# Antibody contacts with a cupin domain protein

The target is a cupin domain protein from Fannyhessea vaginae.

Target sequence: MPIQDEQTSRAFLGIVQNLPITREGIVSKVPFETKNMQVSVFSVAKGQEISEHTSPKAVIVTLISGALNFTVGQAVHHMVAGDFIYLAPNEPHALSACEDSRVQLVMFSAK

Starting antibody Fv, with heavy (HC) and light (LC) chains each numbered sequentially: VH: QVQLVQSGAEVKKPGASVKVSCKAFGYSFLFYYIHWVRQAPGQGLEWVGWILPSEGYTNYAQKFQGRVTMTRDTSISTAYMELSRLRSDDTAVYYCARRTVTTDFMDIWGQGTMVTVSS VL: DIQMTQSPSSVSASVGDRVTIACRASESIDGFLNWYQQRPGKAPQLLIYAASYLQSGVPSRFSGSGSGTDFTLTINSLQPEDFATYYCQQGYGLDWTFGGGTKLEIK

The predicted pose of the binder on its target:
């Protein structure tokens, strides 16, 4: 069920355990998505990159496990597990995985 | 390098079904949505729906609900769109296109598959 | 669903002209409006996202503006390769929708 009702509470358990590191390199899942927000998770195999791009909505990026070099505009941040970055709408960003990593994104309208 | 390659043109009779394939090259298939968009001859673009290949989740335009099925085979990085109970106004070029999970636009499109429905 | 209305449906122009194309949403989509170019016989290509941001590789003569319900695409100093059909698109609602298109033809 890709689009969900914001008025119903739900628990999403075991997401990280069911998010494998694969030979394809990057896997995304979207366990929760409503009109106003999305929670996505992805795994990034060591050495993989997500090239510079933007998101039209604000994003909180949380590193669940592993290590990333995360670029925001011109600045490079080395993230370890537990670190997070707030990305303003349309902020250019990129990442590369220093280790096999699992990342959570919470995307929402900042207004 | 990054591309989506679609199956060849199809000619079908009213009442039949068609299944169009879309194979991904040069990128992580399980990272992106695949959208399907069609264009009748001389007409504009019409969104059919999307699939998230990692989970198999789909979202179909209301107009196609009950007639369209989107699937994928992750072992060969291929998405499929099947449209049933075809009628002449389903004649169109059907495009697949990818979308990053955090965006609302499609950045890479397949070459299109012409589906002709005639009696 | 959210209806997208483009105007004009077609426009004739000469190389070097400035062309403006309008797109109106039936309800607010904030700034979440995208523009595509489709050359004859080709798949669409993304030009502009989030109303005003140029996709990589798109010439600076293209620009977009607007928010809420009213959006514009502007092409400054039209080039021969710009003769194509342009579509606006939203993914803010449950059903994704495109405008009806604006065909830009050589005068």
């Amino acid at each position: 069920m890709p689009i969900q009702d914001e008025q119903t509470s739900r628990a999403f358990l075991g997401i990280v355990q069911n998010l494998p590191i694969t030979r394809e390199g990057i896997v995304s899942k979207v366990p929760f998505e409503t009109k106003n927000m999305q929670v996505s998770v992805f795994s990034v195999a060591k050495g993989q990159e997500i090239s510079e791009h933007t998101s039209p909505k604000a994003v909180i990026v949380t590193l669940i496990s592993g290590a990333l070099n995360f670029t925001v505009g011109q600045a490079v941040h080395h993230m370890v597990a537990g670190d997070f970055i707030y990305l303003a709408p349309n902020e250019p960003h990129a990442l590369s995985a220093c280790e096999d990593s699992r990342v959570q994104l919470v995307m929402f309208s900042a207004k | 390098q990054v591309q989506l390659v679609q199956s060849g043109a199809e000619v079908k009779k009213p009442g039949a079904s068609v299944k169009v394939s879309c194979k991904a090259f040069g990128y992580s298939f399980l990272f992106y949505y695949i959208h399907w968009v069609r264009q009748a001859p001389g007409q504009g673009l019409e969104w059919v729906g999307w699939i998230l290949p990692s989970e198999g989740y789909t979202n179909y335009a209301q107009k196609f609900q009950g007639r369209v099925t989107m699937t994928r085979d992750t072992s060969i990085s291929t998405a499929y769109m099947e449209l049933s109970r075809l009628r002449s106004d389903d004649t169109a070029v059907y495009y697949c296109a990818r979308r990053t999970v955090t965006t609302d636009f499609m950045d890479i499109w397949g070459q299109g598959t012409m589906v002709t429905v005639s009696s | 669903d959210i209806q997208m209305t483009q105007s004009p449906s077609s426009v004739s122009a000469s190389v070097g002209d400035r062309v403006t194309i309008a797109c109106r949403a039936s309800e607010s989509i904030d700034g979440f409006l995208n523009w595509y170019q489709q050359r004859p016989g080709k798949a669409p290509q993304l030009l502009i996202y989030a109303a005003s941001y140029l996709q990589s590789g798109v010439p600076s003569r293209f620009s977009g503006s607007g928010s809420g319900t009213d959006f514009t695409l502007t092409i400054n100093s039209l080039q021969p390769e710009d003769f194509a059909t342009y579509y606006c698109q939203q993914g803010y609602g449950l059903d994704w929708t495109f405008g009806g298109g604006t065909k830009l033809e050589i005068k």

All structures here are modeled, and the binding outcomes are predicted from them rather than measured.

## The HC loops and their LC neighbors

Candidate 1 changes L to I at position 30 in HC CDR-H1, and is computed to be strongly unfavorable against the starting design, our initial baseline. HC L30 rests against target V27, while its backbone hydrogen-bonds to target S28. The variant cannot be placed reliably. Isoleucine is similarly hydrophobic but branches closer to the backbone, which may disturb the fit against this target strand.

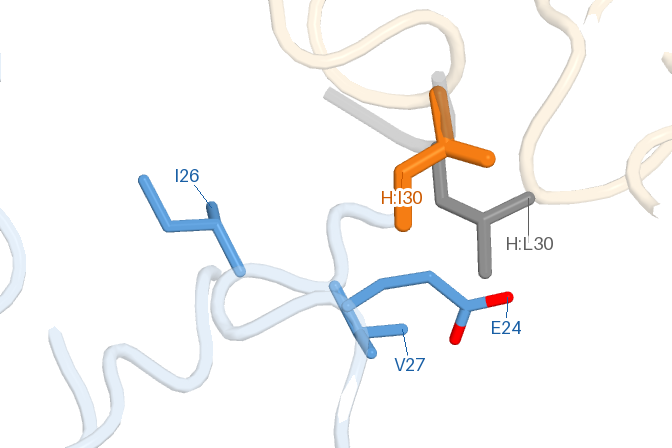
L to I at HC position 30 near target E24, I26 and V27, with the old side chain gray, the new one orange and target residues blue. The close-ups each come from a single predicted structure, whose polar contacts are dashed; some don't hold up in repeat predictions, and the text doesn't count them.

Candidate 2 combines E to L at HC position 55 with F to L at LC position 32. By the model, it is far less likely to bind. HC E55 lies against target K29 and hydrogen-bonds to the V30 backbone, while LC F32 covers target P56 and K57. Leucine offers neither a polar tip nor a broad ring, so either loss could matter. The new contacts are uncertain.

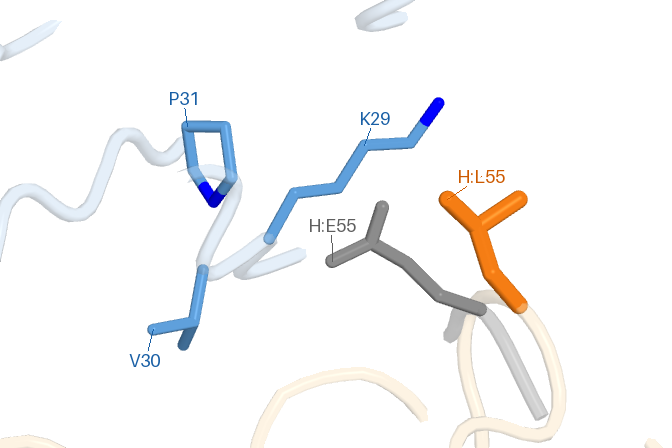
E to L at HC position 55, overlaid on the baseline pose beside target K29, V30 and P31.

Candidate 3, Y to T at HC position 33 with T to H at HC position 103, is computed to be highly unfavorable. HC Y33 hydrogen-bonds to target E33, whereas HC T103 only grazes target T54 and P56. No dependable complex emerges: threonine may be too short to reach the glutamate, or histidine may crowd CDR-H3.

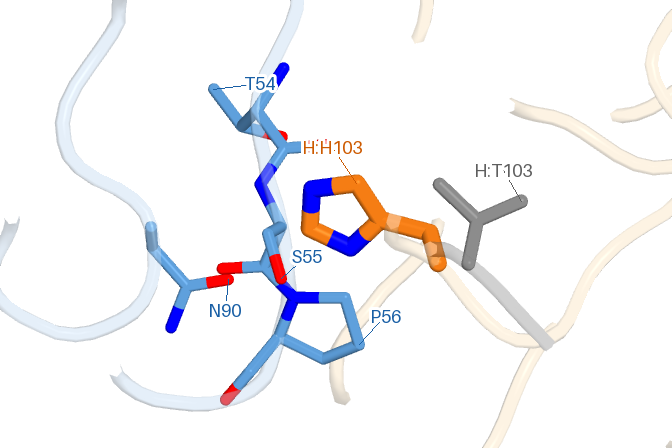
T to H at HC position 103, overlaid on the baseline pose near target T54, S55, P56 and N90.

Candidate 4 makes T to V at HC position 58 and A to M at LC position 50. Binding becomes much less likely in the model. HC T58 brushes target P2, and LC A50 brushes target P56 and N90. These faint contacts do not explain the drop, and the variant's position is unresolved.

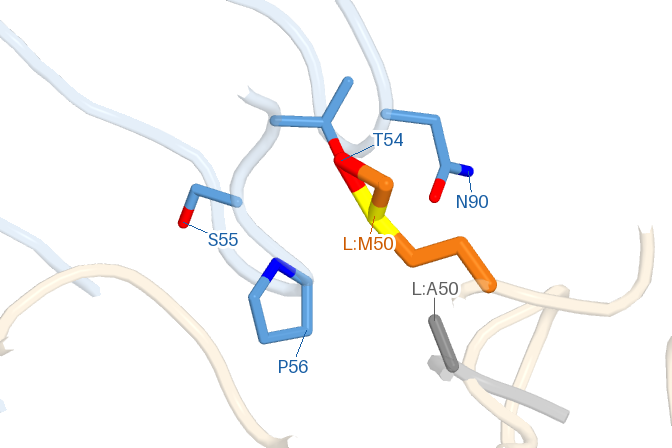
A to M at LC position 50 near target T54, S55, P56 and N90.

Candidate 5 alters HC CDR-H3 with T to S at position 100 and T to P at position 102, a pair computed to be very unfavorable. HC T100 has no lasting target contact, but HC T102 meets target M107 and hydrogen-bonds through its backbone to target S55. Proline restricts the backbone and lacks an amide hydrogen, making it a plausible cause, although no reliable structure confirms this.

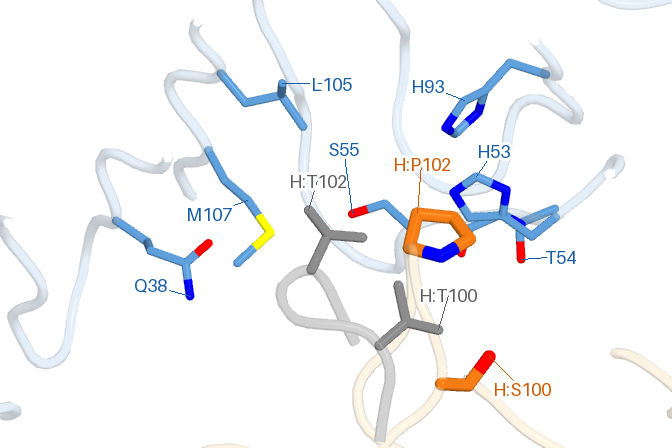
T to S at HC position 100 and T to P at HC position 102, overlaid on the baseline pose near target H53, S55 and M107.

Candidate 6 changes Y to V at position 92 and L to V at position 94 in LC CDR-L3. It is about as likely to bind, by the model, and is not kept. LC Y92 leans on target K35 and LC L94 on target I3. Neither shorter valine holds a contact, suggesting that this packing contributes little.

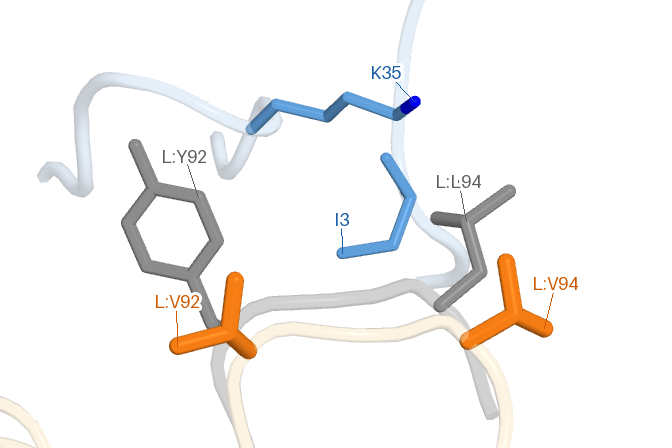
Y to V at LC position 92 and L to V at LC position 94, with target I3 and K35.

Candidate 7 pairs L to R at HC position 30 with E to D at HC position 55. The computed effect is strongly unfavorable. The original residues line target V27 through V30, and the variant has no trustworthy placement. Arginine may suit the nonpolar target V27 poorly, or the shorter aspartate may miss the target V30 backbone.

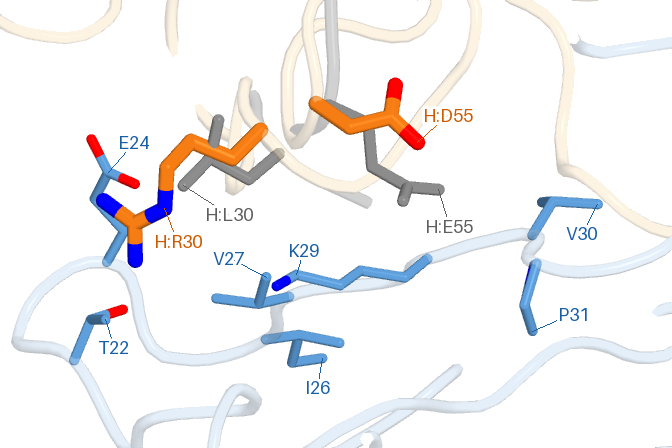
L to R at HC position 30 and E to D at HC position 55, overlaid on the baseline pose by target V27, K29 and V30.

## CDR-H3 and the surrounding aromatic residues

Candidate 8 makes only T to S at HC position 102 and is far less likely to bind, by the model. The baseline threonine touches target M107 and bonds to S55 through its backbone; serine's contacts cannot be assigned. Since serine keeps the hydroxyl but lacks the methyl group, that methyl probably supports packing or loop shape.

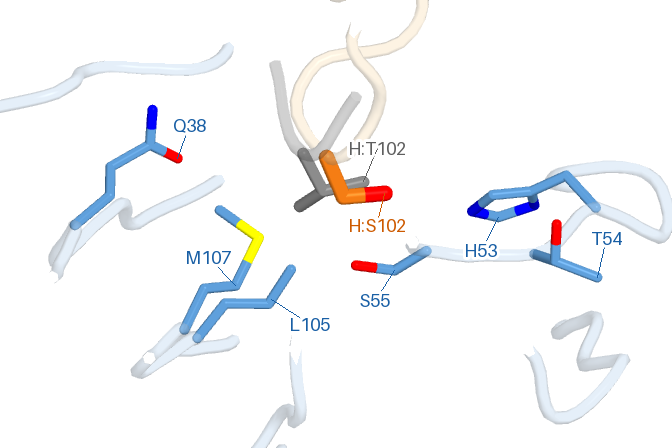
T to S at HC position 102 near target H53, S55, L105 and M107.

Candidate 9 carries S to T at HC position 28 and T to E at HC position 102. It is computed to be highly unfavorable. HC S28 normally sits against target I26, and the new arrangement is uncertain. Glutamate may bring too much length and charge near target M107, though the CDR-H1 replacement could contribute.

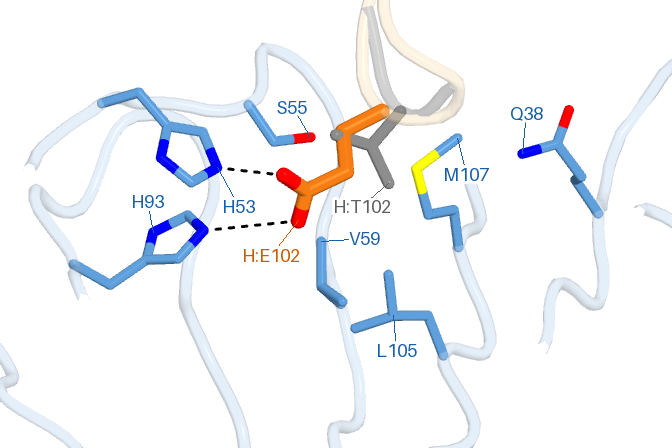
T to E at HC position 102 near target H53, H93, L105 and M107.

Candidate 10, Y to F at LC position 53 with Y to D at LC position 92, is computed to be roughly neutral, so the start remains the baseline. LC F53 preserves the ring's contact with target N90, suggesting the hydroxyl is dispensable. LC D92 only skims target K35, despite their opposite charges.

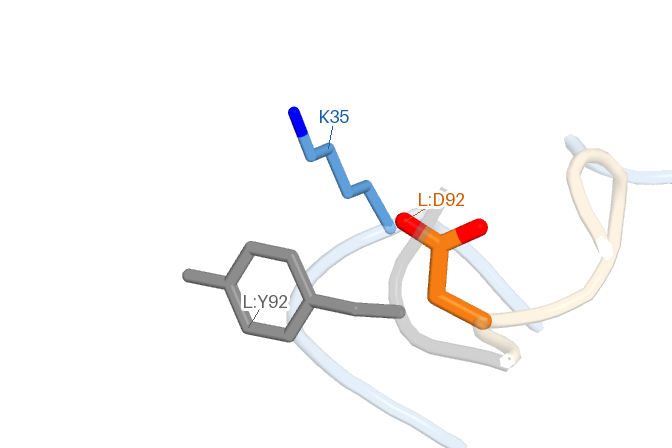
Y to D at LC position 92 beside target K35.

Candidate 11 brings P to T at HC position 53 and D to E at HC position 104. It is more likely to bind, by the model, and becomes the baseline. HC D104 merely grazes target P56, whereas E104 hydrogen-bonds to target S55 and forms a salt bridge with K57. The extra methylene plausibly supplies the reach. HC position 53 has no stable contact either way, but could affect loop shape.

Elsewhere, HC Y33 gains a hydrogen bond to target Q38. HC T102 trades its backbone bond to target S55 for a hydrogen bond to H53 and packing against F42, while HC F31 loses its hold on target S28.

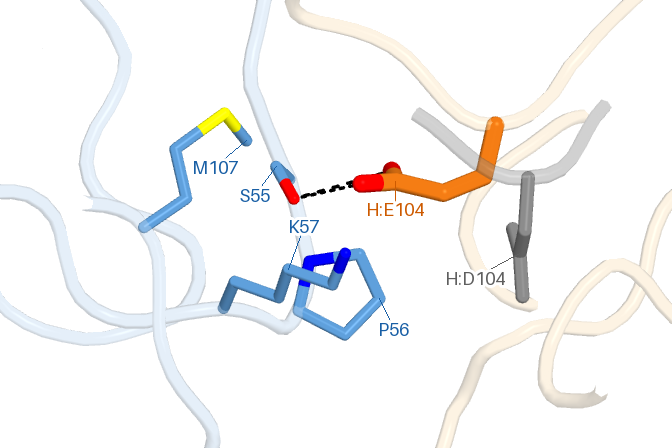
D to E at HC position 104 with target S55, P56, K57 and M107.

Candidate 12 changes Y to F at HC position 33 and Y to L at HC position 57, and is computed to be very unfavorable. In this baseline, HC Y33 hydrogen-bonds to target E33 and Q38, and HC Y57 touches target M1. The variant's pose is unclear. As in candidate 3, losing the HC Y33 hydroxyl may be costly, but neither candidate isolates it.

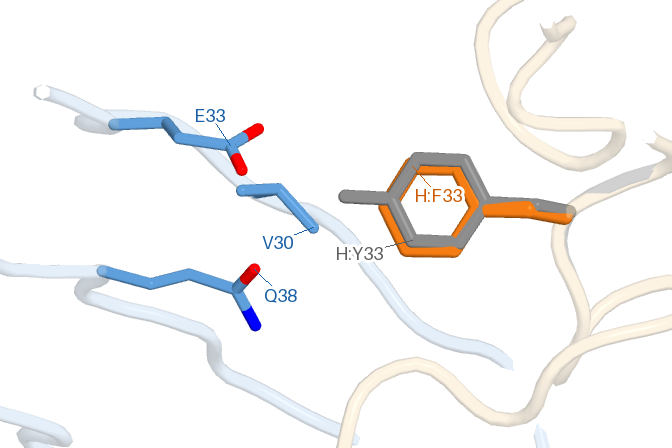
Y to F at HC position 33 near target V30, E33 and Q38.

## The LC loops and the CDR-H3 tip

Candidate 13, G to S at LC position 91, is computed to be favorable and joins the baseline. Neither residue steadily touches the target. HC F31 regains packing with target S28 and HC W50 with target P2, while HC V101 and T102 lose contact with target F42. Serine is less flexible than glycine, so it may act indirectly by steadying CDR-L3.

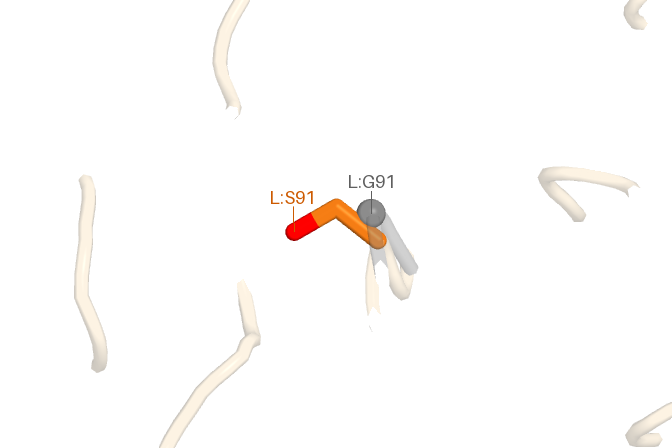
G to S at LC position 91, with no target residue near enough to draw.

Candidate 14 combines Y to F at LC position 53 with Y to E at LC position 92. The modeled likelihood of binding hardly moves, and the baseline stands. LC F53 keeps contact with target T54 and adds N90, while LC E92 scarcely reaches target K35. Again, an acid here finds no salt bridge.

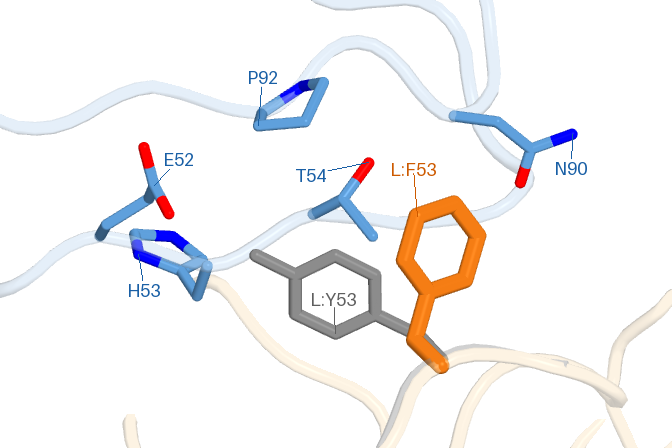
Y to F at LC position 53 near target T54 and N90.

Candidate 15 makes T to S at HC position 100 and V to T at HC position 101. The pair is computed to be favorable, and both are carried forward. Threonine resembles valine in shape: HC T101 keeps the packing against target S28 and V30 and the backbone bond to Q38, while adding a hydrogen bond to S28. That may outweigh HC Y33 losing its bond to target Q38. HC S100 still has no lasting contact, and its share is unknown.

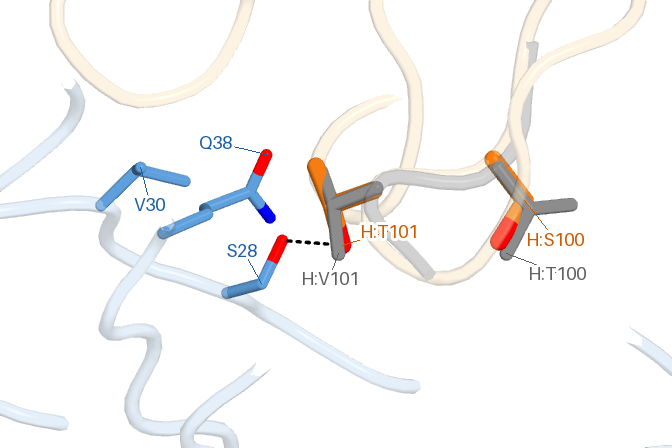
T to S at HC position 100 and V to T at HC position 101, with target S28, V30 and Q38.

Candidate 16 introduces G to V at LC position 31 and Y to Q at LC position 92. By the model it is much less likely to bind, and it is set aside. LC V31 presses on target P56, which glycine only brushes, LC Q92 loosens contact with target K35, and HC E104 loses its bond to target S55. Because other replacements at LC position 92 are tolerated, crowding by valine is the likelier cause.

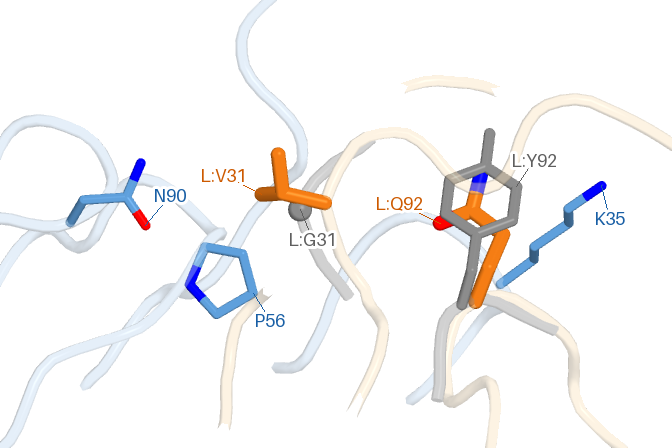
G to V at LC position 31 and Y to Q at LC position 92, with target K35, P56 and N90.

## The whole interface

Candidate 15 is the best overall, with a confidently modeled interface, and is predicted to be far more likely to bind than the start. It carries HC T53, S100, T101 and E104, plus LC S91.

Final sequence: VH: QVQLVQSGAEVKKPGASVKVSCKAFGYSFLFYYIHWVRQAPGQGLEWVGWILTSEGYTNYAQKFQGRVTMTRDTSISTAYMELSRLRSDDTAVYYCARRSTTTEFMDIWGQGTMVTVSS VL: DIQMTQSPSSVSASVGDRVTIACRASESIDGFLNWYQQRPGKAPQLLIYAASYLQSGVPSRFSGSGSGTDFTLTINSLQPEDFATYYCQQSYGLDWTFGGGTKLEIK

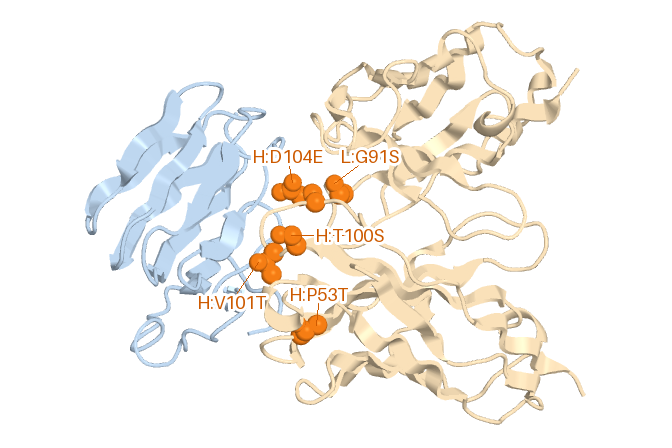
The final complex, with the target pale blue, the binder pale orange and side chains that differ from the start as orange spheres.

Along the target strand around S28, the predictions favor leucine at HC position 30, accompanied by the HC F31 ring and hydrogen bonds from HC S54 and E55. They also support keeping HC Y33 against target E33 and LC F32 over target P56 and K57, though that evidence comes from paired replacements.

In HC CDR-H3, they favor a small hydroxyl-bearing residue at 101, threonine at 102, and an acid at 104 long enough to reach target K57. Serine is preferred to glycine at LC position 91, while LC positions 53, 92 and 94 tolerate the alternatives tried. The predictions argue against isoleucine at HC position 30, against trimming or otherwise replacing HC T102, and more tentatively against added bulk beside target P56.